The target is a DUF2312 domain-containing protein from Hyphomicrobiales.

Target sequence: MDKTTLLTLFTEARRRAEAGDLDIMAQYEIIRELEKQGLPSEKARAILARLIEAQDIDLAEMERLLDVMDQG

Starting nanobody, numbered sequentially along the chain: QVQLQESGGGLVQPGGSLRLSCAASGTIISLPLMGWYRQAPGKERELVASILSNGETLYAESVEGRFTISRDNVKNTLYLQMNSLKPEDTAMYYCRDYYSNSWGQGTQVTVSS

Here is the predicted structure of the unmutated complex.
Amino acid sequence: MDKTTLLTLFTEARRRAEAGDLDIMAQYEIIRELEKQGLPSEKARAILARLIEAQDIDLAEMERLLDVMDQG
Amino acid sequence: QVQLQESGGGLVQPGGSLRLSCAASGTIISLPLMGWYRQAPGKERELVASILSNGETLYAESVEGRFTISRDNVKNTLYLQMNSLKPEDTAMYYCRDYYSNSWGQGTQVTVSS
């Protein structure tokens, strides 16, 4: 895989991670509001779990791509 | 600072439909998370629907299947399509941007026969 393609994949993963961080912060506030009002939060917490999982995947992909680019 | 302005409210009969709009303007163009809230007289403001930057949506159980949130990122406008309206949907509806913690002034929805 050439360096231009690696850099593109890294940049895309970074953009997803930045957006994901904002989504995680806002979703946590929604959960807090629901639970303070005694409302069901199960769906909201499921979304948060998926956001965290996606964030972990994107951060790991960035680290992997940096390692690959360093070896070339 | 983000400015939010709701429109599209009104009086409808039970079973009717309305489409709310929330126009966003100001110094923030990022659209990470926005939502619709409502407040009926004597009740706390409650979440109706939210939409994430990735497009994933969340609905209150009381409106799921009847309401649809969507966003036009070119127009910086948030929408709420409300179908099969019931008297218990009567409330002032507010738009929120979570990042700036900005609220609109609200638009009244009244569902009565």

All structures and effects on binding here are computed predictions, plausible perhaps, but not measured.

What happens when the binder takes M34I and L58N together? Met34 in CDR1 has no stable contact with the target, while Leu58 in CDR2 rests against target Lys43, Ala44 and Ile47. This design outperforms the starting nanobody in silico and becomes the current lead. Ile34 stays out of contact, but Asn58 hydrogen-bonds to target Gln27 and meets Ile30. The new polar pairing may explain the gain, though the mutations are not tested separately.

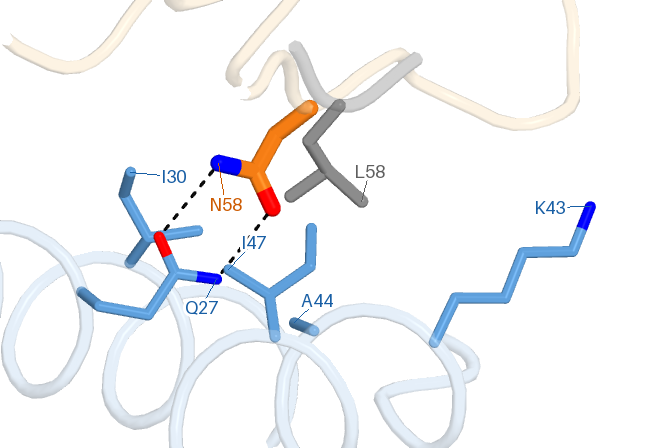
L58N with target Gln27, Ile30, Lys43, Ala44 and Ile47, showing the old side chain in gray, the new one in orange and target residues in blue. Throughout, dashed lines are the polar contacts of just the one model drawn; the text counts only contacts that most of the models share.

How does I29V affect the design? Binder Ile29, in CDR1, makes no lasting target contact. The result is level with the current lead in silico, so the mutation is not kept. Val29 is equally uninvolved, which probably explains why losing a carbon matters so little.

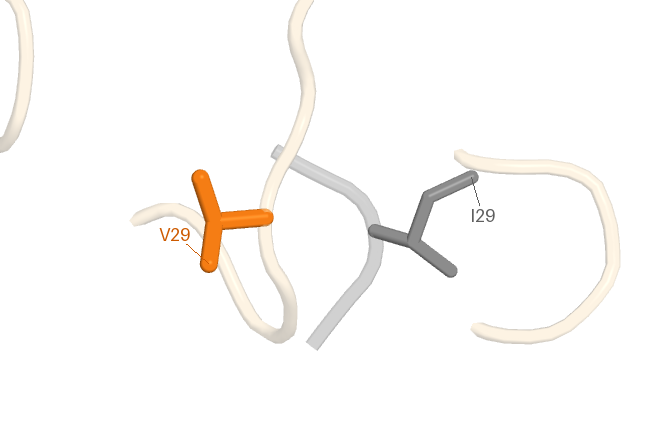
I29V, with the old binder overlaid on the new pose and no target residue near enough to draw.

What does L52Y do in CDR2? Binder Leu52 lies against target Asp23 and Leu51. The design underperforms the current lead by a wide margin in silico. Tyr52 keeps those neighbors, reaches target Ile47 and hydrogen-bonds to Gln27, but the binder loses backbone hydrogen bonds from Arg45 to target Gln37 and from Asn54 to target Asp23. The bulky ring may win local contacts by shifting the rest of the interface.

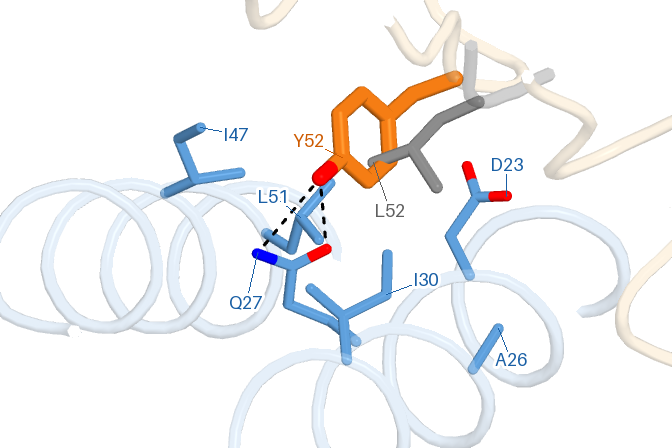
L52Y among target Asp23, Ala26, Gln27, Ile30, Ile47 and Leu51.

What about S50E, T57I and Y99F combined? Binder Ser50 and Thr57 graze target Ile30 and Ile47, respectively, and Tyr99 in CDR3 leans on target Leu22. In silico, the combination underperforms badly. No reliable binding pose emerges, so contacts cannot explain the result, although a charged glutamate beside hydrophobic Ile30 is a reasonable suspect.

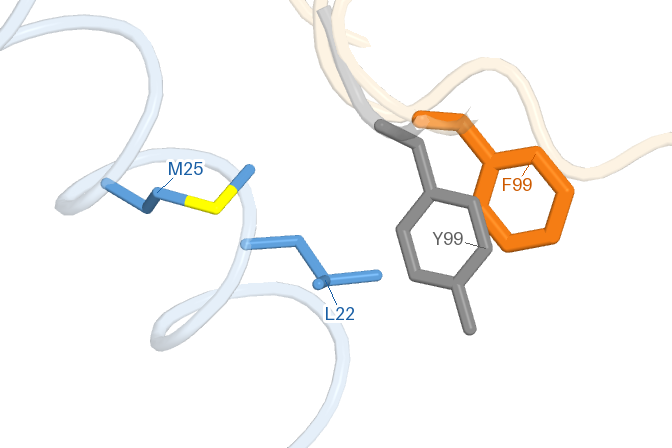
Y99F near target Leu22 and Met25, with the variant overlaid on the earlier design's pose.

How does CDR3 respond to Y98D? Binder Tyr98 covers target Ala26 and Ile30. This design greatly underperforms the current lead in silico. Asp98 only brushes Ala26, and binder Tyr37 loses its hold on target Glu33. A short, charged side chain is probably a poor cover for this nonpolar patch, especially with acidic target Glu29 nearby.

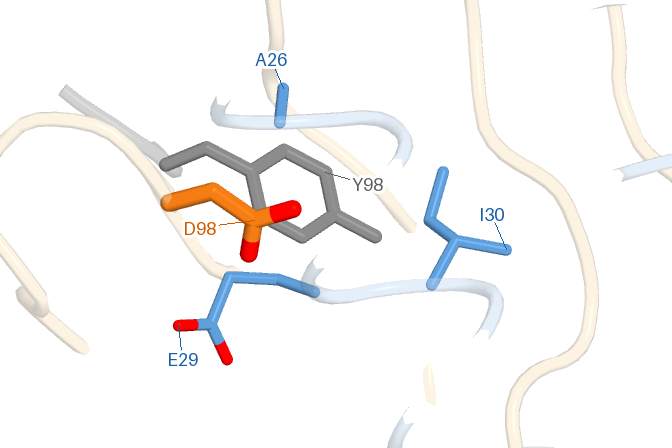
Y98D beside target Ala26, Glu29 and Ile30.

What follows from S53D? Binder Ser53, in CDR2, hydrogen-bonds to target Asp23 through both backbone and side chain. The mutant underperforms heavily in silico. It cannot be placed on the target with confidence, plausibly because the hydroxyl that paired with Asp23 has become a negative charge that repels it.

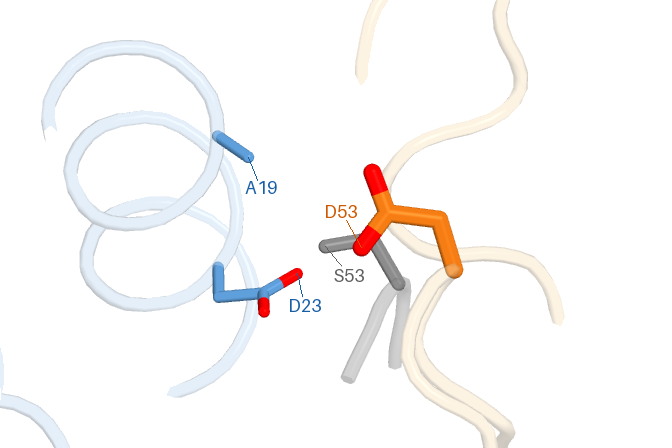
S53D near target Ala19 and Asp23, with the variant superimposed on the earlier design's pose.

How do N54R and Y98W fare as a pair? Binder Asn54 makes a backbone hydrogen bond to target Asp23, and Tyr98 sits over target Ala26 and Ile30. The pair underperforms the current lead in silico. Arg54 keeps the backbone bond and adds target contacts, including hydrogen bonds to Gln55 and the Arg16 backbone and a salt bridge with Asp58. Trp98 trades target Ile30 for Glu29. That lost hydrophobic contact may outweigh the additions, but either mutation could be responsible.

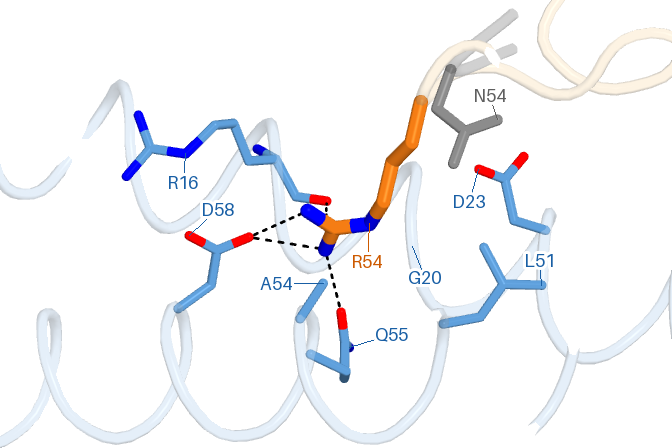
N54R with target Arg16, Gly20, Asp23, Leu51, Ala54, Gln55 and Asp58.

What comes of L52M? The binder's branched Leu52 touches target Asp23 and Leu51. With methionine there, the design underperforms in silico. Met52 retains Asp23 but loses Leu51. Taken with the tyrosine result, this suggests that leucine's shape matters as well as its hydrophobicity.

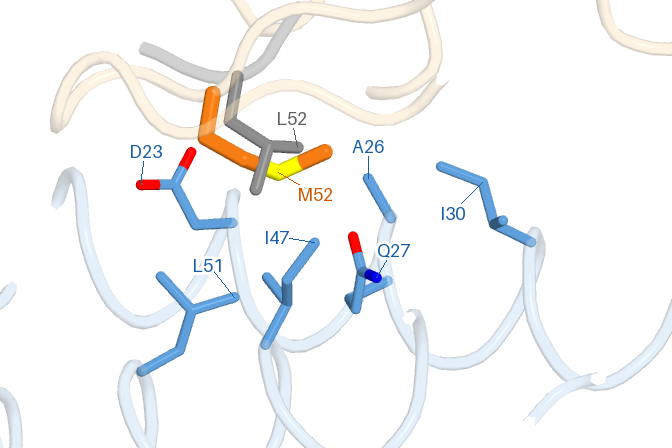
L52M among target Asp23, Ala26, Gln27, Ile30, Ile47 and Leu51.

What if E56T, R96H and Y98W arrive together? Binder Glu56 contacts target Ile47 and forms a salt bridge with Arg50. Binder Arg96 pairs with target Glu29 and Glu33, while Tyr98 covers target Ala26 and Ile30. The design underperforms the current lead severely in silico. Thr56 keeps only Ile47, His96 has no stable partner, and Trp98 lies on target Met25, Ala26 and Glu29. Losing the salt bridges probably hurts, though the tryptophan may share the blame.

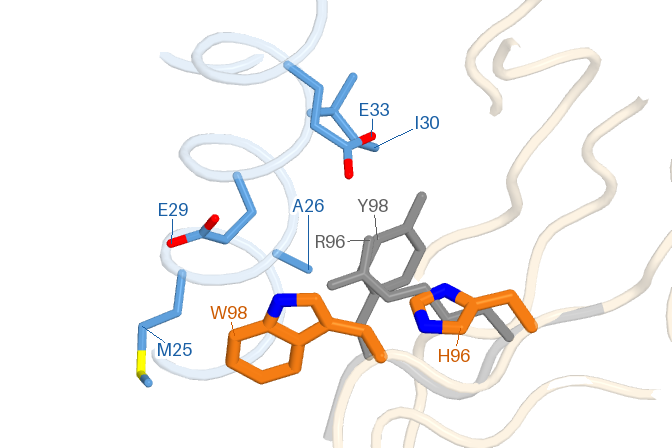
Y98W and R96H with target Met25, Ala26, Glu29, Ile30 and Glu33.

What does T57I do alone? Binder Thr57, in CDR2, only skims target Ile47. This design outperforms the current lead in silico and replaces it. Ile57 touches Ile47 just as lightly, and binder Leu33 loses its contact with target Ala26, so the contacts offer no clear explanation. The result does suggest that the earlier combination containing T57I suffered from S50E or Y99F.

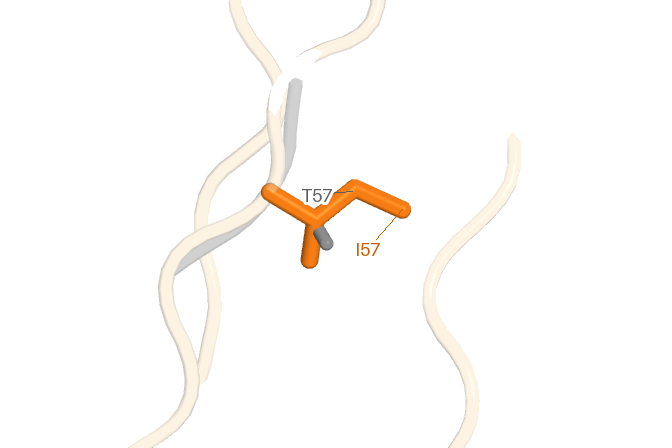
T57I, with no target residue close enough to be shown.

How does the binder handle I57F, N58I and Y98T? Its Ile57 grazes target Ile47, its Asn58 bonds to target Gln27 and touches Ile30, and its Tyr98 rests on target Ala26 and Ile30. In silico, this design underperforms by a large margin. No dependable pose is predicted, so the cause is uncertain. Removing both the asparagine's amide and the tyrosine's bulk could disrupt the fit around Ile30.

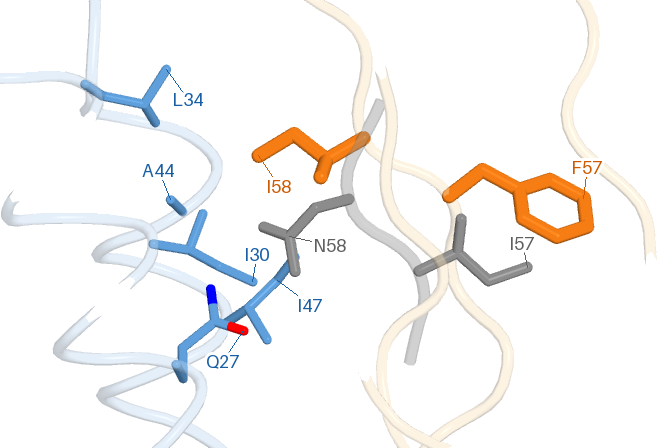
N58I and I57F with target Gln27, Ile30, Leu34, Ala44 and Ile47.

What is the effect of L33A in CDR1? In the current lead, binder Leu33 no longer has a steady target contact. The alanine design outperforms it in silico and is carried forward. Ala33 lightly touches target Asp23 and Ala26, and binder Tyr99 gains a hydrogen bond to Asp23. Trimming an idle side chain may give its neighbors room to settle.

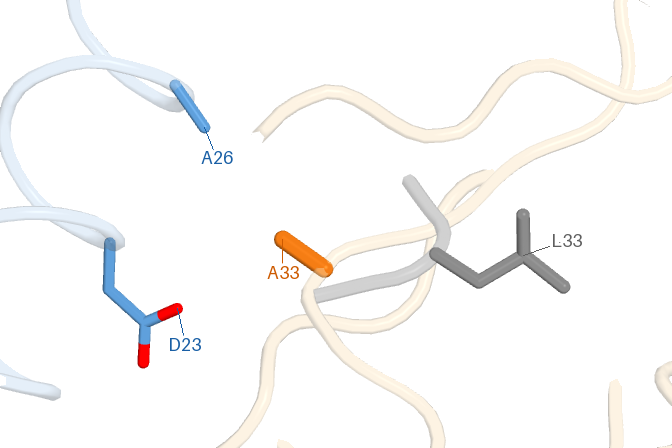
L33A beside target Asp23 and Ala26.

Where do S50V, N54H and Y99K leave the design? Binder Ser50 brushes target Ile30, Asn54 has its backbone bond to target Asp23, and Tyr99 contacts target Leu22 and bonds to Asp23. The design roughly matches the current lead in silico and is not adopted. Val50 and binder Leu47 now press against Ile30, and His54 keeps the backbone bond while reaching target Leu51. Lys99 retains Leu22 but loses the bond to Asp23, so gains and losses may cancel.

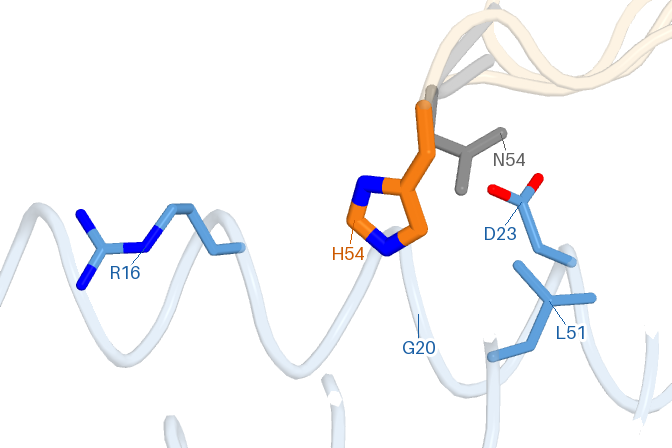
N54H with target Arg16, Gly20, Asp23 and Leu51.

What happens when L52S accompanies S53D? Binder Leu52 sits against target Asp23 and Leu51, and Ser53 hydrogen-bonds to that same aspartate. This pairing underperforms the current lead in silico. Ser52 loses Leu51. Asp53 keeps the backbone bond, meets target Ala19 and forms a salt bridge with target Arg15, but puts its charge close to Asp23. Repulsion and reduced hydrophobic contact probably outweigh the new bridge.

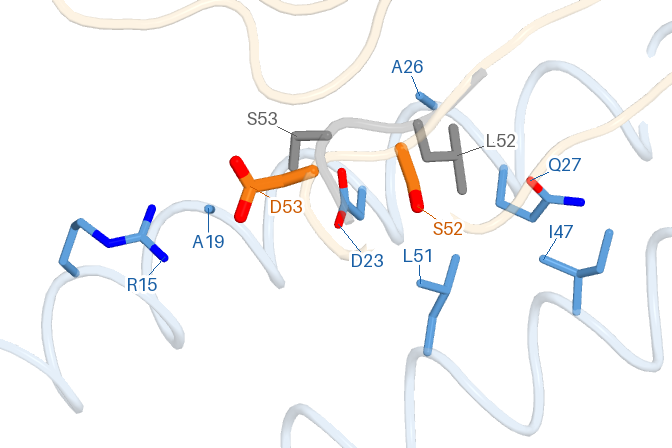
S53D and L52S with target Arg15, Ala19, Asp23, Ala26, Gln27, Ile47 and Leu51.

How does a design with I57V and N58Y compare? Binder Ile57 skims target Ile47, while Asn58 engages target Gln27 and Ile30. It performs about the same in silico, and the current lead stays. Val57 still skims Ile47, whereas Tyr58 lies against target Leu34, Lys43 and Ala44, and binder Leu47 picks up Ile30. These contacts may compensate for the lost hydrogen bond to Gln27.

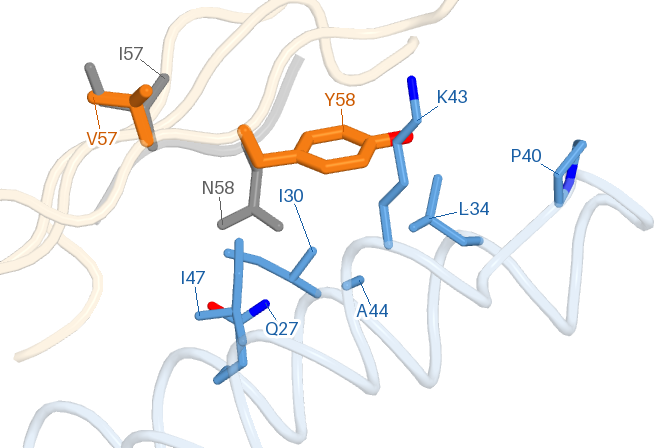
N58Y and I57V with target Gln27, Ile30, Leu34, Pro40, Lys43, Ala44 and Ile47.

What does Y98S change? The ring of binder Tyr98 spans target Ala26 and Ile30. The serine version underperforms in silico. Ser98 scarcely reaches Ala26, and the binder's framework loses the bonds from Tyr37 to target Glu33 and from Arg45 to target Gln37. Because serine is uncharged, the result suggests that this position needs enough nonpolar bulk to reach Ile30.

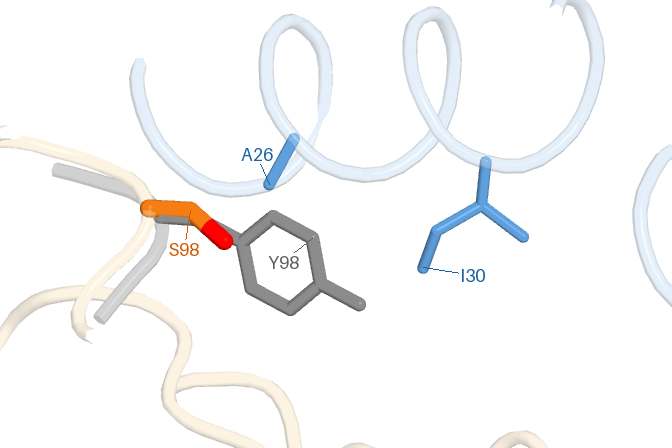
Y98S beside target Ala26 and Ile30.

What about E56D, which shortens a CDR2 side chain? Binder Glu56 touches target Ile47 and pairs with Arg50. The design is about even with the current lead in silico, so glutamate stays. Asp56 keeps Ile47 but loses the salt bridge, and binder Tyr99 loses its bond to target Asp23. Neither interaction appears essential here.

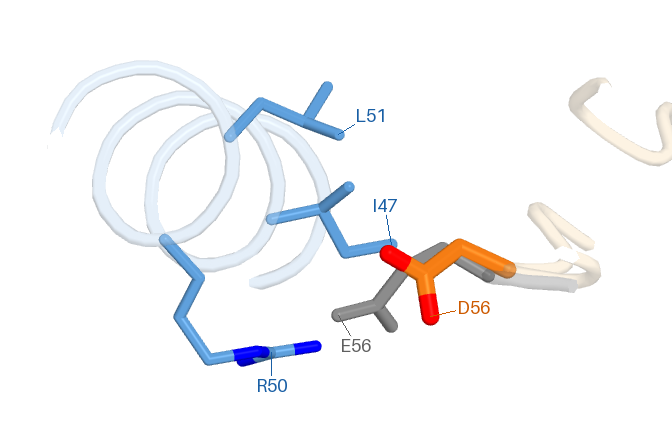
E56D with target Ile47, Arg50 and Leu51.

How do P32S, S53Q and Y98L work together? Binder Pro32 has no stable target contact, Ser53 bonds to target Asp23 through backbone and side chain, and Tyr98 covers target Ala26 and Ile30. This design outperforms the current lead in silico and takes its place. Ser32 remains out of contact, Gln53 keeps only the backbone bond, and Leu98 holds on to Ile30, while binder Tyr99 now also rests against Asp23. An aromatic ring therefore seems unnecessary at position 98, though no single mutation can be credited.

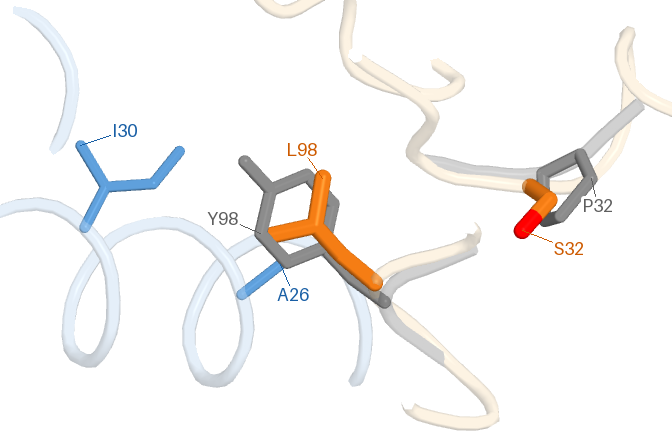
Y98L and P32S with target Ala26 and Ile30.

That design is the best overall and far outperforms the starting nanobody in silico, with a confidently predicted interface. It carries P32S, L33A, M34I, S53Q, T57I, L58N and Y98L.

Final sequence: QVQLQESGGGLVQPGGSLRLSCAASGTIISLSAIGWYRQAPGKERELVASILQNGEINYAESVEGRFTISRDNVKNTLYLQMNSLKPEDTAMYYCRDLYSNSWGQGTQVTVSS

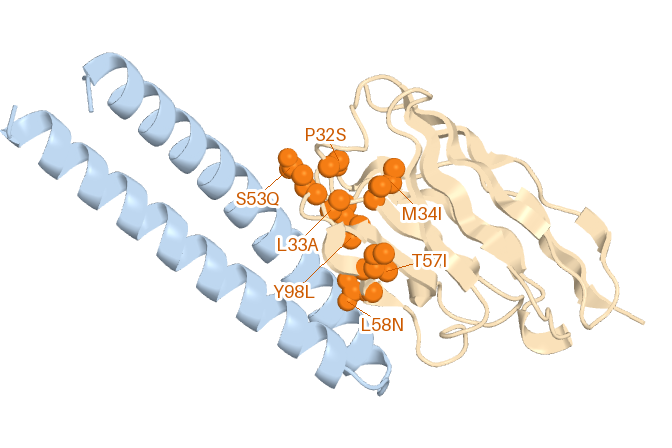
The whole final complex, with the target in pale blue, the binder in pale orange and side chains that differ from the start as orange spheres.

What, then, does this target want from a binder? Around target Asp23, the predictions favor backbone hydrogen bonds from binder positions 53 and 54, a neutral residue at 53, a small one at 33, and Leu52 reaching target Leu51. Target Ile30 is best served by leucine or tyrosine at binder position 98. Binder Asn58 pairs with target Gln27, although tyrosine appears tolerated there, and isoleucine is preferred to threonine at 57.

The rest of the modelled interface rests on binder Tyr37 and Arg96 at target Glu33, binder Glu44 and Arg45 at target Gln37, and binder Tyr99 at target Leu22 and Asp23. Binder Glu64 pairs with target Lys43, and Glu56 makes an apparently dispensable bridge to target Arg50.

The predictions disfavor aspartate at binder position 53, small polar residues at 98, and tyrosine or methionine at 52. Glu50, His96 and Trp98 in the binder also warrant caution, though they appear only in combinations. Added contacts do not by themselves improve predicted binding, particularly when established ones are lost.